# Mutations in a minibinder against a Nonomuraea D-alanyl-D-alanine carboxypeptidase

Arginine is a complicated partner, with a charged, hydrogen-bonding tip on a long, flexible stem. The site on the D-alanyl-D-alanine carboxypeptidase from Nonomuraea presented several arginines across its strands and loops, mixed with tyrosines, leucines and exposed backbone, and a 63-residue minibinder had to fit this varied surface.

Target sequence: MADLDQVRARNAPMVRMSHDLAAGFLEEAGMRYKSSGHCTDRRIFTCTSLERVRTGTINRIVDLKRESGCPITVTGGTEAGHAPGRYSHGAGYKLDISHNRCIDRYITDHYRQTRTRGDGSPLYRSDAGTIFADESDHWDILFR

Starting binder: MVDLNKLSNAELVRRYADYIGAPELPEGMNVTDSDEPVSDLSRWTAAELRAEIREFDALDAAQ

Predicted complex (target, then binder):
Amino acid sequence: MADLDQVRARNAPMVRMSHDLAAGFLEEAGMRYKSSGHCTDRRIFTCTSLERVRTGTINRIVDLKRESGCPITVTGGTEAGHAPGRYSHGAGYKLDISHNRCIDRYITDHYRQTRTRGDGSPLYRSDAGTIFADESDHWDILFR
Amino acid sequence: MVDLNKLSNAELVRRYADYIGAPELPEGMNVTDSDEPVSDLSRWTAAELRAEIREFDALDAAQ
């Protein structure tokens, strides 16, 4: 088995990963991923895909897992159906994660609440510039 | 380099939305005419939007 931590550490933050490699990093760190469609095809909006996600995005969700110690389930990545944008899901900068009491408390206790997004979602911001949008069904996390 | 002080509130909201991958949200954002921060977190100042856009502009330039 390849040493996944060494592979991730050697990649520049902008290097894109295959779904299988990125999912391996999530699983090694103790995270899960799931979708309503039970699939990982990037072209299908009910799938959860990590195909072409940035290494920097994966490194930072792994950091969040390690720092928080909370359960983390990824429910959205690079799959079709997300809004376009410079720092979007499709561009590999965002992950959606499920709400749970542990991670909800961690984010709201450790990060500064700023403004609300146009859809009413409260925003939280880390010193590193990560933006957490508190959507009703999940956190939409932008790893800048 | 665009002078953000010359952009209208609508233009600031659009540029911010284009950065964050939420362009369908611009109509829902509420921007005050004042530079004074307000306690209602649903209301942004133009100065706050310019600050966010400047951070994105800097990230863009570093890539």

All structures and binding effects here were computed, and only experiments could confirm them. Mutations refer to the binder, and each mutant was built from and compared with the working design, the best one up to that point.

1. E55R had a strongly negative predicted binding outlook. Glu55, on the binder's second helix, had formed salt bridges with target Arg125 and Arg144, and the mutant could not be placed reliably. A positive charge facing two arginines probably turned attraction into repulsion.

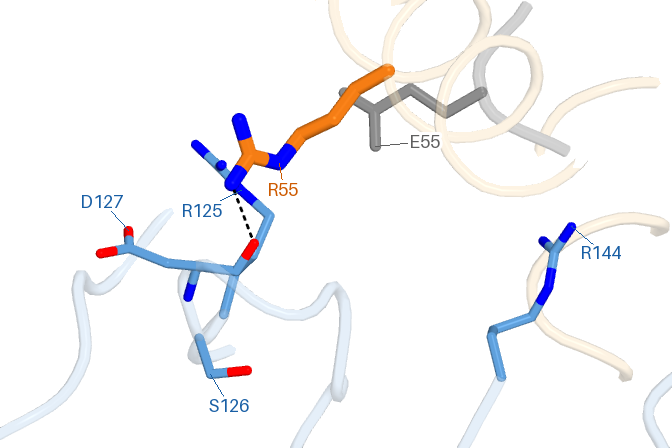
E55R near target Arg125 and Arg144, with the old side chain gray, the new one orange and target residues blue. Throughout, dashed lines are the polar contacts of just the one model drawn; the description keeps to bonds found in a majority of the models.

2. With E48K in place, the binder was predicted to bind far worse. Glu48, also on the second helix, had paired with target Arg115. No dependable complex emerged with lysine, plausibly because it too set like charges together.

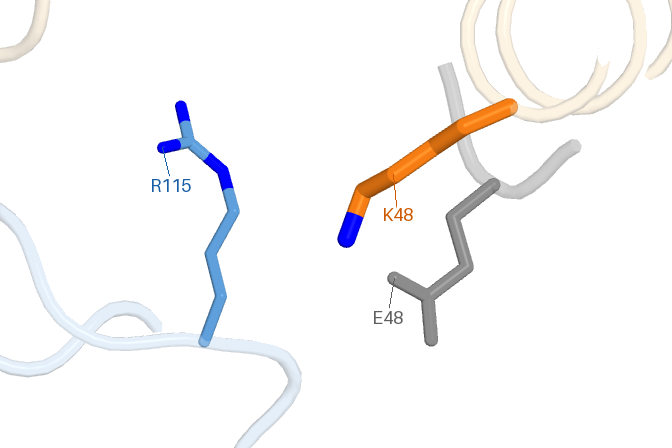
E48K beside target Arg115.

3. The sequence containing I20T+V38P+R43W was modelled to bind more tightly and became the working design. In the first helix, Thr20 kept the backbone hydrogen bond to target Lys94 and the contact with Leu142, but gave up isoleucine's contact with Arg117. In the binder's loop, Pro38 and Trp43 preserved backbone bonds to target Arg115, and proline also rested against it. Elsewhere, binder Tyr19 gained a backbone bond with target Arg86, while binder Asp40 lost one to target Arg115. No single mutation could be credited.

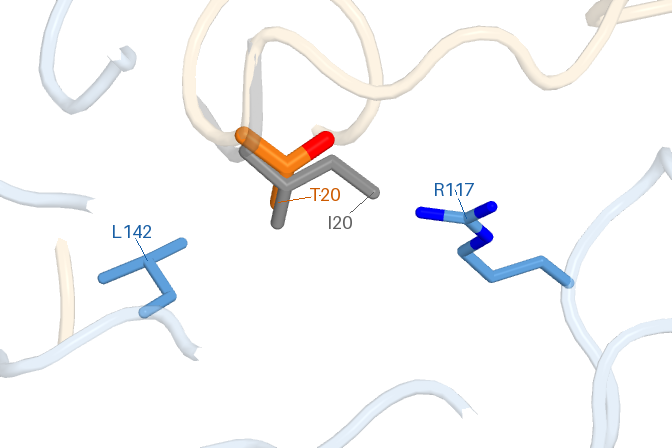
I20T with target Arg117 and Leu142.

4. After T20W+F56W+Q63V, the complex was expected to form much less readily. Binder Phe56 had nestled against target Tyr87, Leu142 and Arg144, and the terminal Gln63 had hydrogen-bonded to target Tyr87 and Tyr93. The mutant had no convincing placement. Two tryptophans may have crowded the interface, though the three effects were not separated.

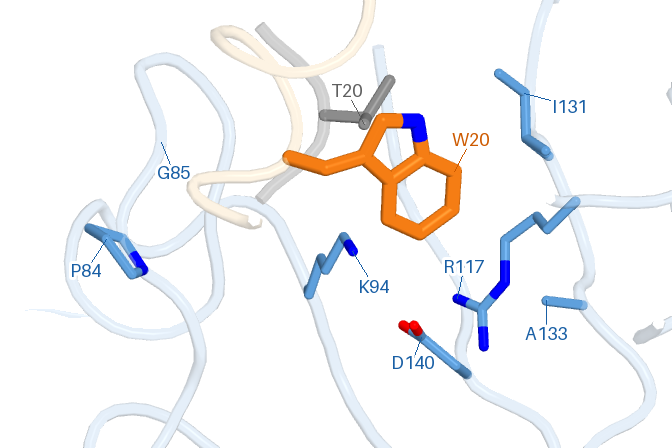
T20W laid onto the earlier design's pose, near target Lys94, Arg117 and Ile131.

5. Once E55W was introduced, the binder was predicted to hold the target more loosely. Trp55 still lay against target Arg144, but the salt bridges to Arg125 and Arg144 were gone. Together with E55R, this suggested that the position needed negative charge as well as contact.

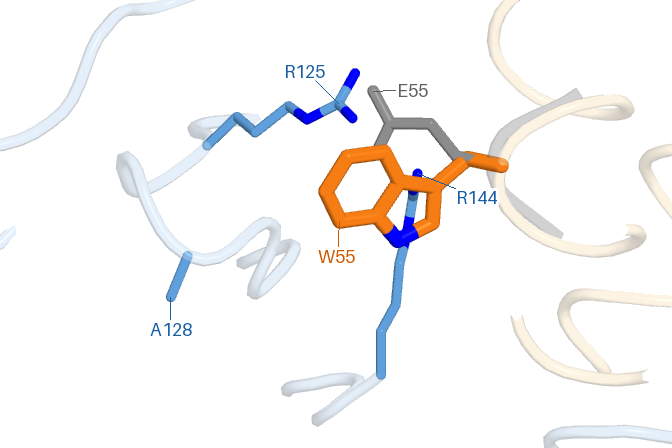
E55W with target Arg125, Ala128 and Arg144.

6. The computed outlook for D60E was strongly negative. Asp60, late in the second helix, had made a salt bridge with target Arg86 and both backbone and side-chain hydrogen bonds to Tyr87. Glutamate kept the charge yet yielded no trustworthy complex, hinting that side-chain length mattered in this background.

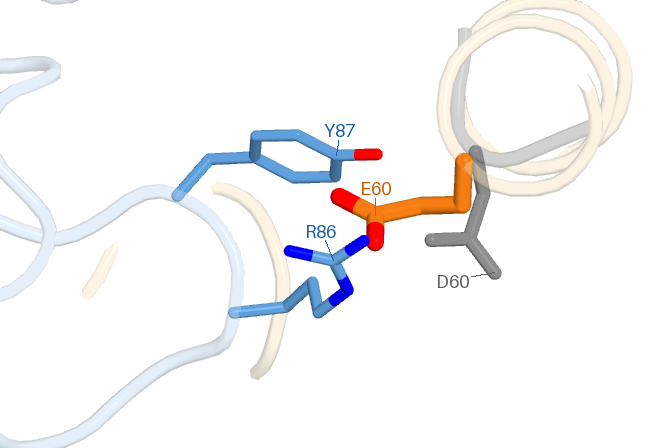
D60E overlaid on the earlier design's pose, beside target Arg86 and Tyr87.

7. With Y19T, predicted binding was far worse. Tyr19, in the first helix, had pressed against target Arg86 and Tyr87 while bonding to their backbone. The mutant's position was uncertain, perhaps because threonine lacked the broad ring that supported this pairing.

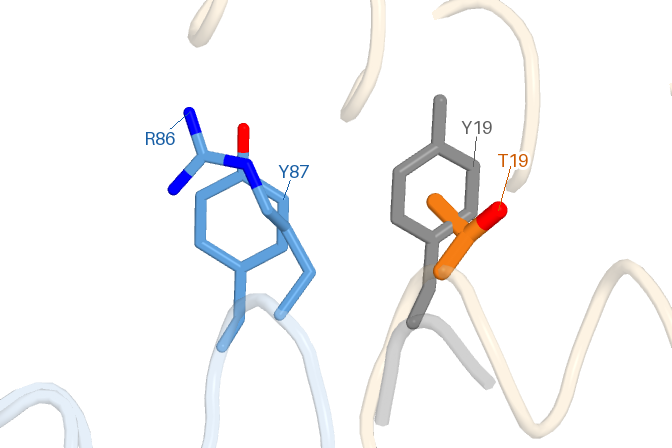
Y19T on the earlier design's pose, with target Arg86 and Tyr87.

8. The sequence carrying L25T bound more tightly in the prediction and became the working design. Neither leucine nor threonine at this loop position touched the target consistently, and binder Gln63 lost its hydrogen bond to target Tyr93. The contacts did not explain the gain.

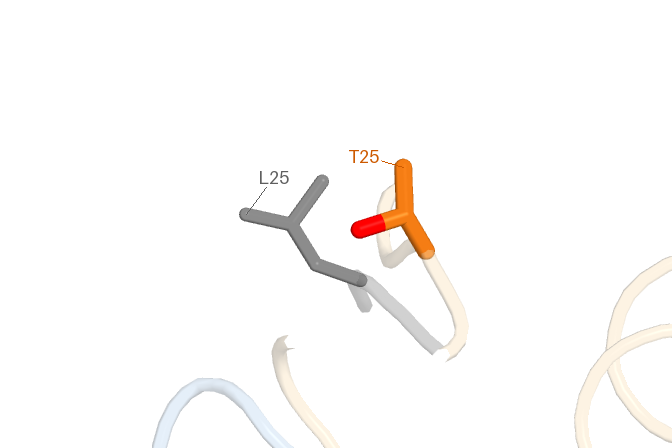
L25T, with no target residue close enough to be drawn.

9. Following P23F, the complex was expected to form far less readily. Pro23, in the binder's loop, had only grazed target Ala83, and the mutant gave no reliable structure of the complex. So slight a contact explained little; losing proline's rigidity or adding a large ring may have disturbed the loop.

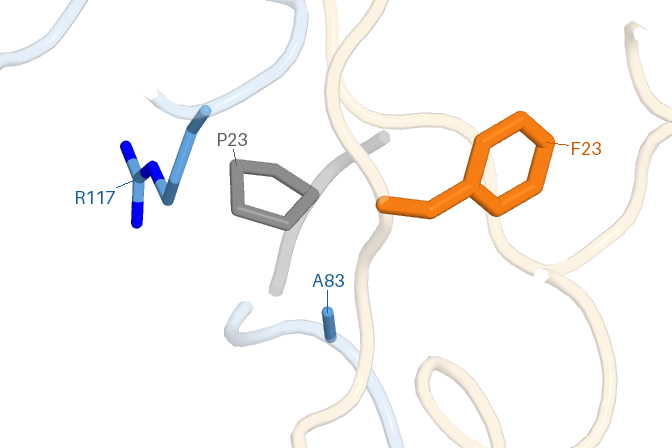
P23F superimposed on the earlier design's pose, near target Ala83 and Arg117.

10. Once it carried L41Y, the binder was modelled to bind more loosely. Loop residue Leu41 had lain against target Gln113 and Arg115. Tyrosine kept the Gln113 contact and the backbone pairing with target Thr116 but lost Arg115, suggesting that leucine's branched shape suited that arginine better.

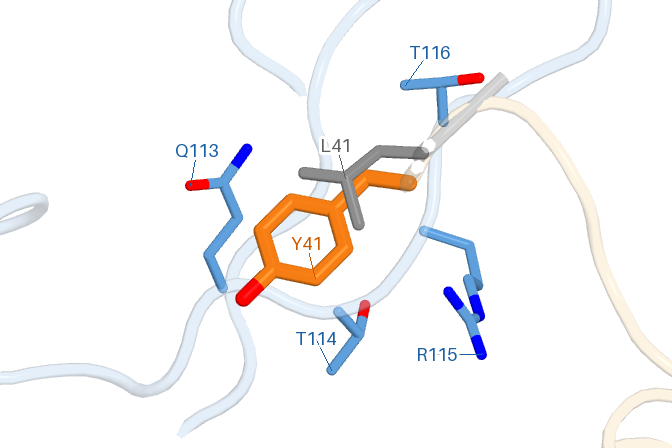
L41Y along target Gln113, Thr114, Arg115 and Thr116.

11. For Y19I, the predicted outlook was sharply negative. No credible arrangement replaced tyrosine's contacts with target Arg86 and Tyr87. Isoleucine fared like threonine, so hydrophobicity alone seemed insufficient. Both lack the ring, and both branch close to the backbone, which tends to disfavor a helix.

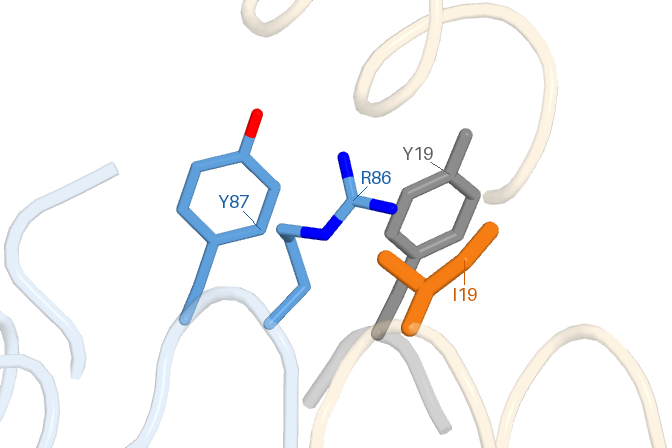
Y19I laid onto the earlier design's pose, beside target Arg86 and Tyr87.

12. With G28S+E52D+L59Y in place, computed binding was much worse, and the binder's placement was unresolved. Binder Gly28 had just brushed target Gly118, binder Glu52 had bridged target Arg125 and Arg144, and binder Leu59 had sat against target Tyr87 and Arg144. A shorter acid, a bulkier ring or a less flexible loop could each have contributed.

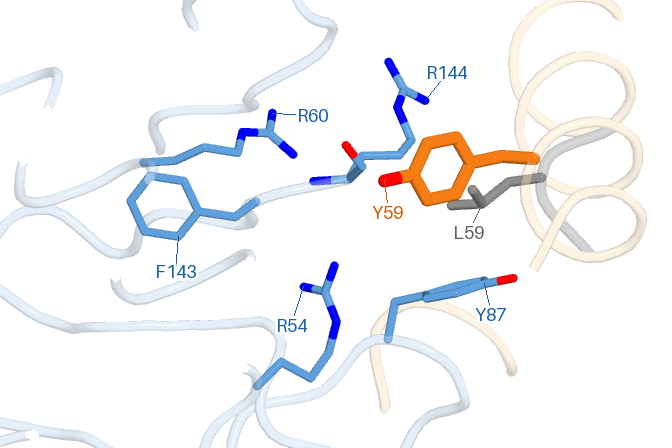
L59Y on the earlier design's pose, near target Tyr87, Phe143 and Arg144.

13. The sequence containing L59E was predicted to bind far more loosely, with no well-defined complex. Although target Arg144 was nearby, an extra acid did not help. Leucine had probably supplied a useful nonpolar surface against that arginine and target Tyr87.

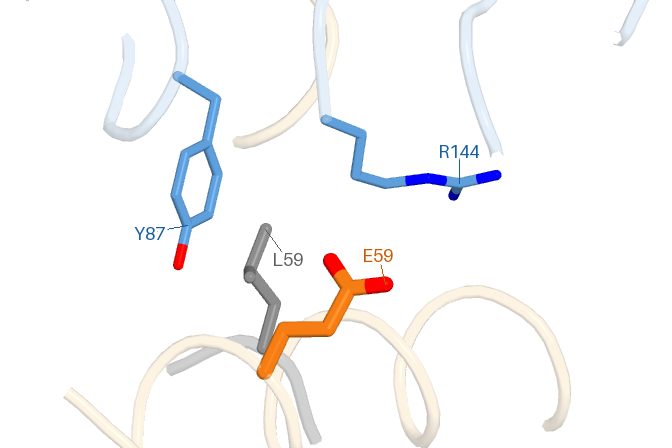
L59E overlaid on the earlier design's pose, with target Tyr87 and Arg144.

14. After T20W alone, the complex was expected to form much less readily. Trp20 spread across target Lys94, Arg117, Ile131 and Leu142, but its backbone no longer hydrogen-bonded to Lys94. The large ring may have displaced the backbone, at a cost that wider contact did not repay.

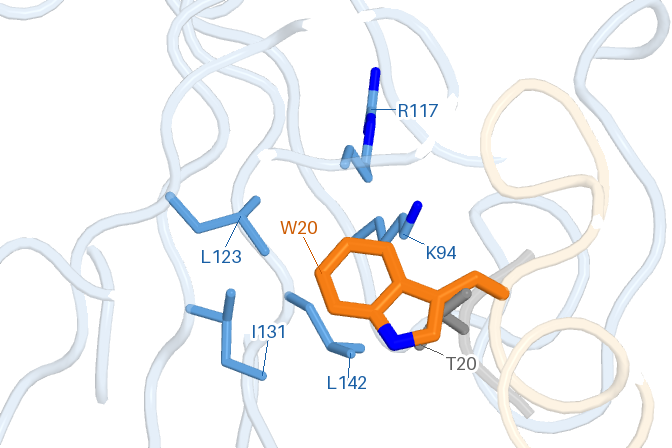
T20W among target Lys94, Arg117, Leu123, Ile131 and Leu142.

15. Once S42A+L59K+D60R was introduced, the binder was predicted to bind far more loosely and could not be positioned with confidence. Ser42 had made only glancing contact with target Thr116. The likelier cause was the pair of positive charges replacing Leu59 and Asp60 near target Arg144 and Arg86, although neither mutation was tested alone.

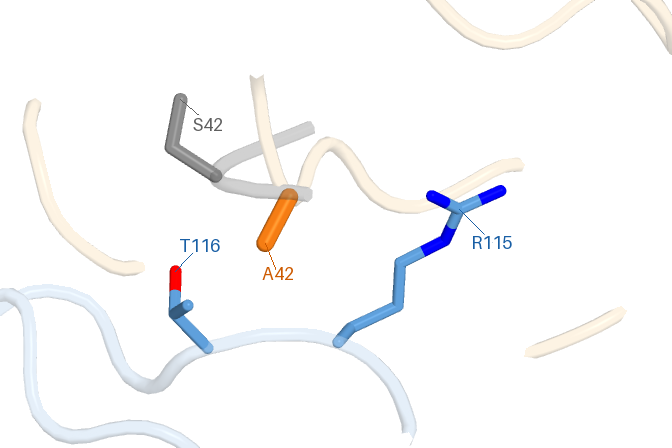
S42A on the earlier design's pose, near target Arg115 and Thr116.

16. L41Y+W44F+E52Q had a strongly negative computed outlook and no dependable bound arrangement. Binder Trp44 had contacted target Arg115 and Leu123 and hydrogen-bonded to the backbone of Thr116. Phenylalanine lacks that donor, and glutamine lacks the charge behind Glu52's salt bridges. Either could have compounded the penalty seen with L41Y alone.

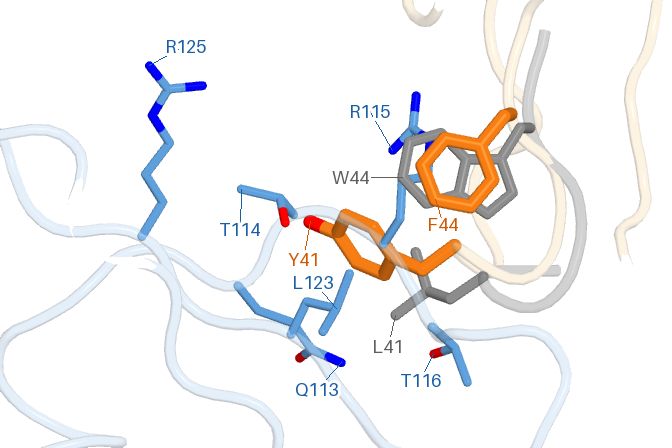
L41Y+W44F with target Gln113, Arg115, Thr116 and Leu123.

17. With T20M+L41Y+D60E, the binder was predicted to bind worse. Met20 touched target Ile131 in place of Lys94 and Leu142, and Tyr41 again lost target Arg115. Glu60 retained a salt bridge to target Arg86 and a side-chain bond to Tyr87, but binder positions 18, 19 and 60 lost their backbone bonds to that loop. Glutamate could therefore be accommodated, though the contacts did not show why this combination suffered less than D60E alone.

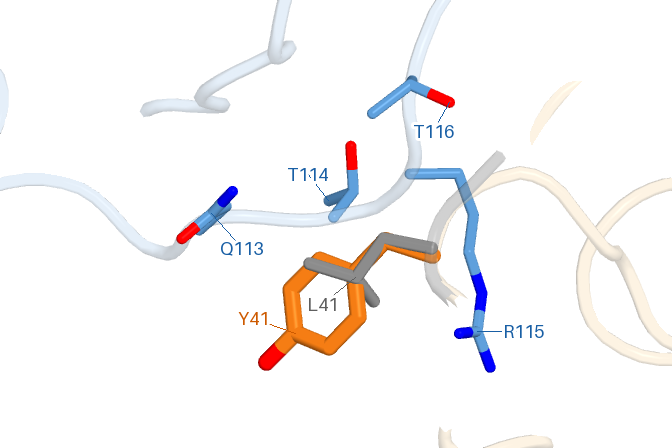
L41Y beside target Gln113, Arg115 and Thr116.

The best design overall carried I20T+L25T+V38P+R43W. It was predicted to bind far better than the starting binder, with a confidently modelled interface.

Final binder: MVDLNKLSNAELVRRYADYTGAPETPEGMNVTDSDEPPSDLSWWTAAELRAEIREFDALDAAQ

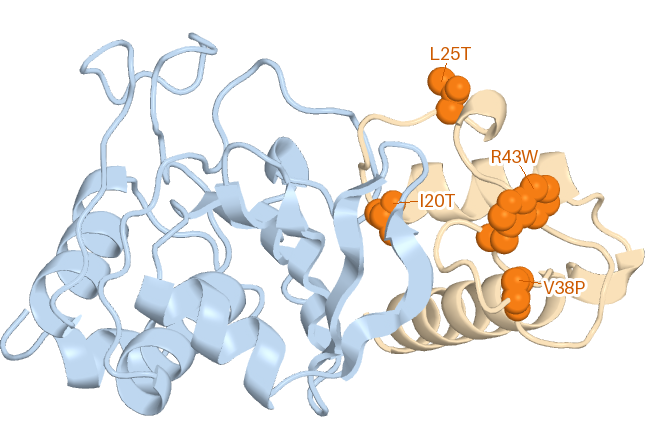
The whole final complex, with the target pale blue, the binder pale orange and side chains that differ from the start as orange spheres.

The predictions favored a binder that met the target's arginines with well-placed acids: Glu48 for target Arg115, Glu52 and Glu55 for the Arg125 and Arg144 patch, and the short Asp60 for Arg86. They also favored fitted aromatic and aliphatic surfaces, with binder Tyr19, Phe56 and Leu59 around target Tyr87, and binder Leu41 and Trp44 around target Arg115. The evidence for Trp44, Glu52 and Phe56 came only from contacts and combined mutations.

Backbone hydrogen bonds to target Arg86, Tyr87, Lys94, Arg115 and Thr116 completed the interface. A compact residue at binder position 20 and threonine at 25 were preferred, while Pro38 and Trp43 were supported only as part of a group. The changes to avoid, by these predictions, were positive charges in place of the acids, an acid at 59, loss of the ring at 19, and large aromatics at 20, 23, 41 or 55.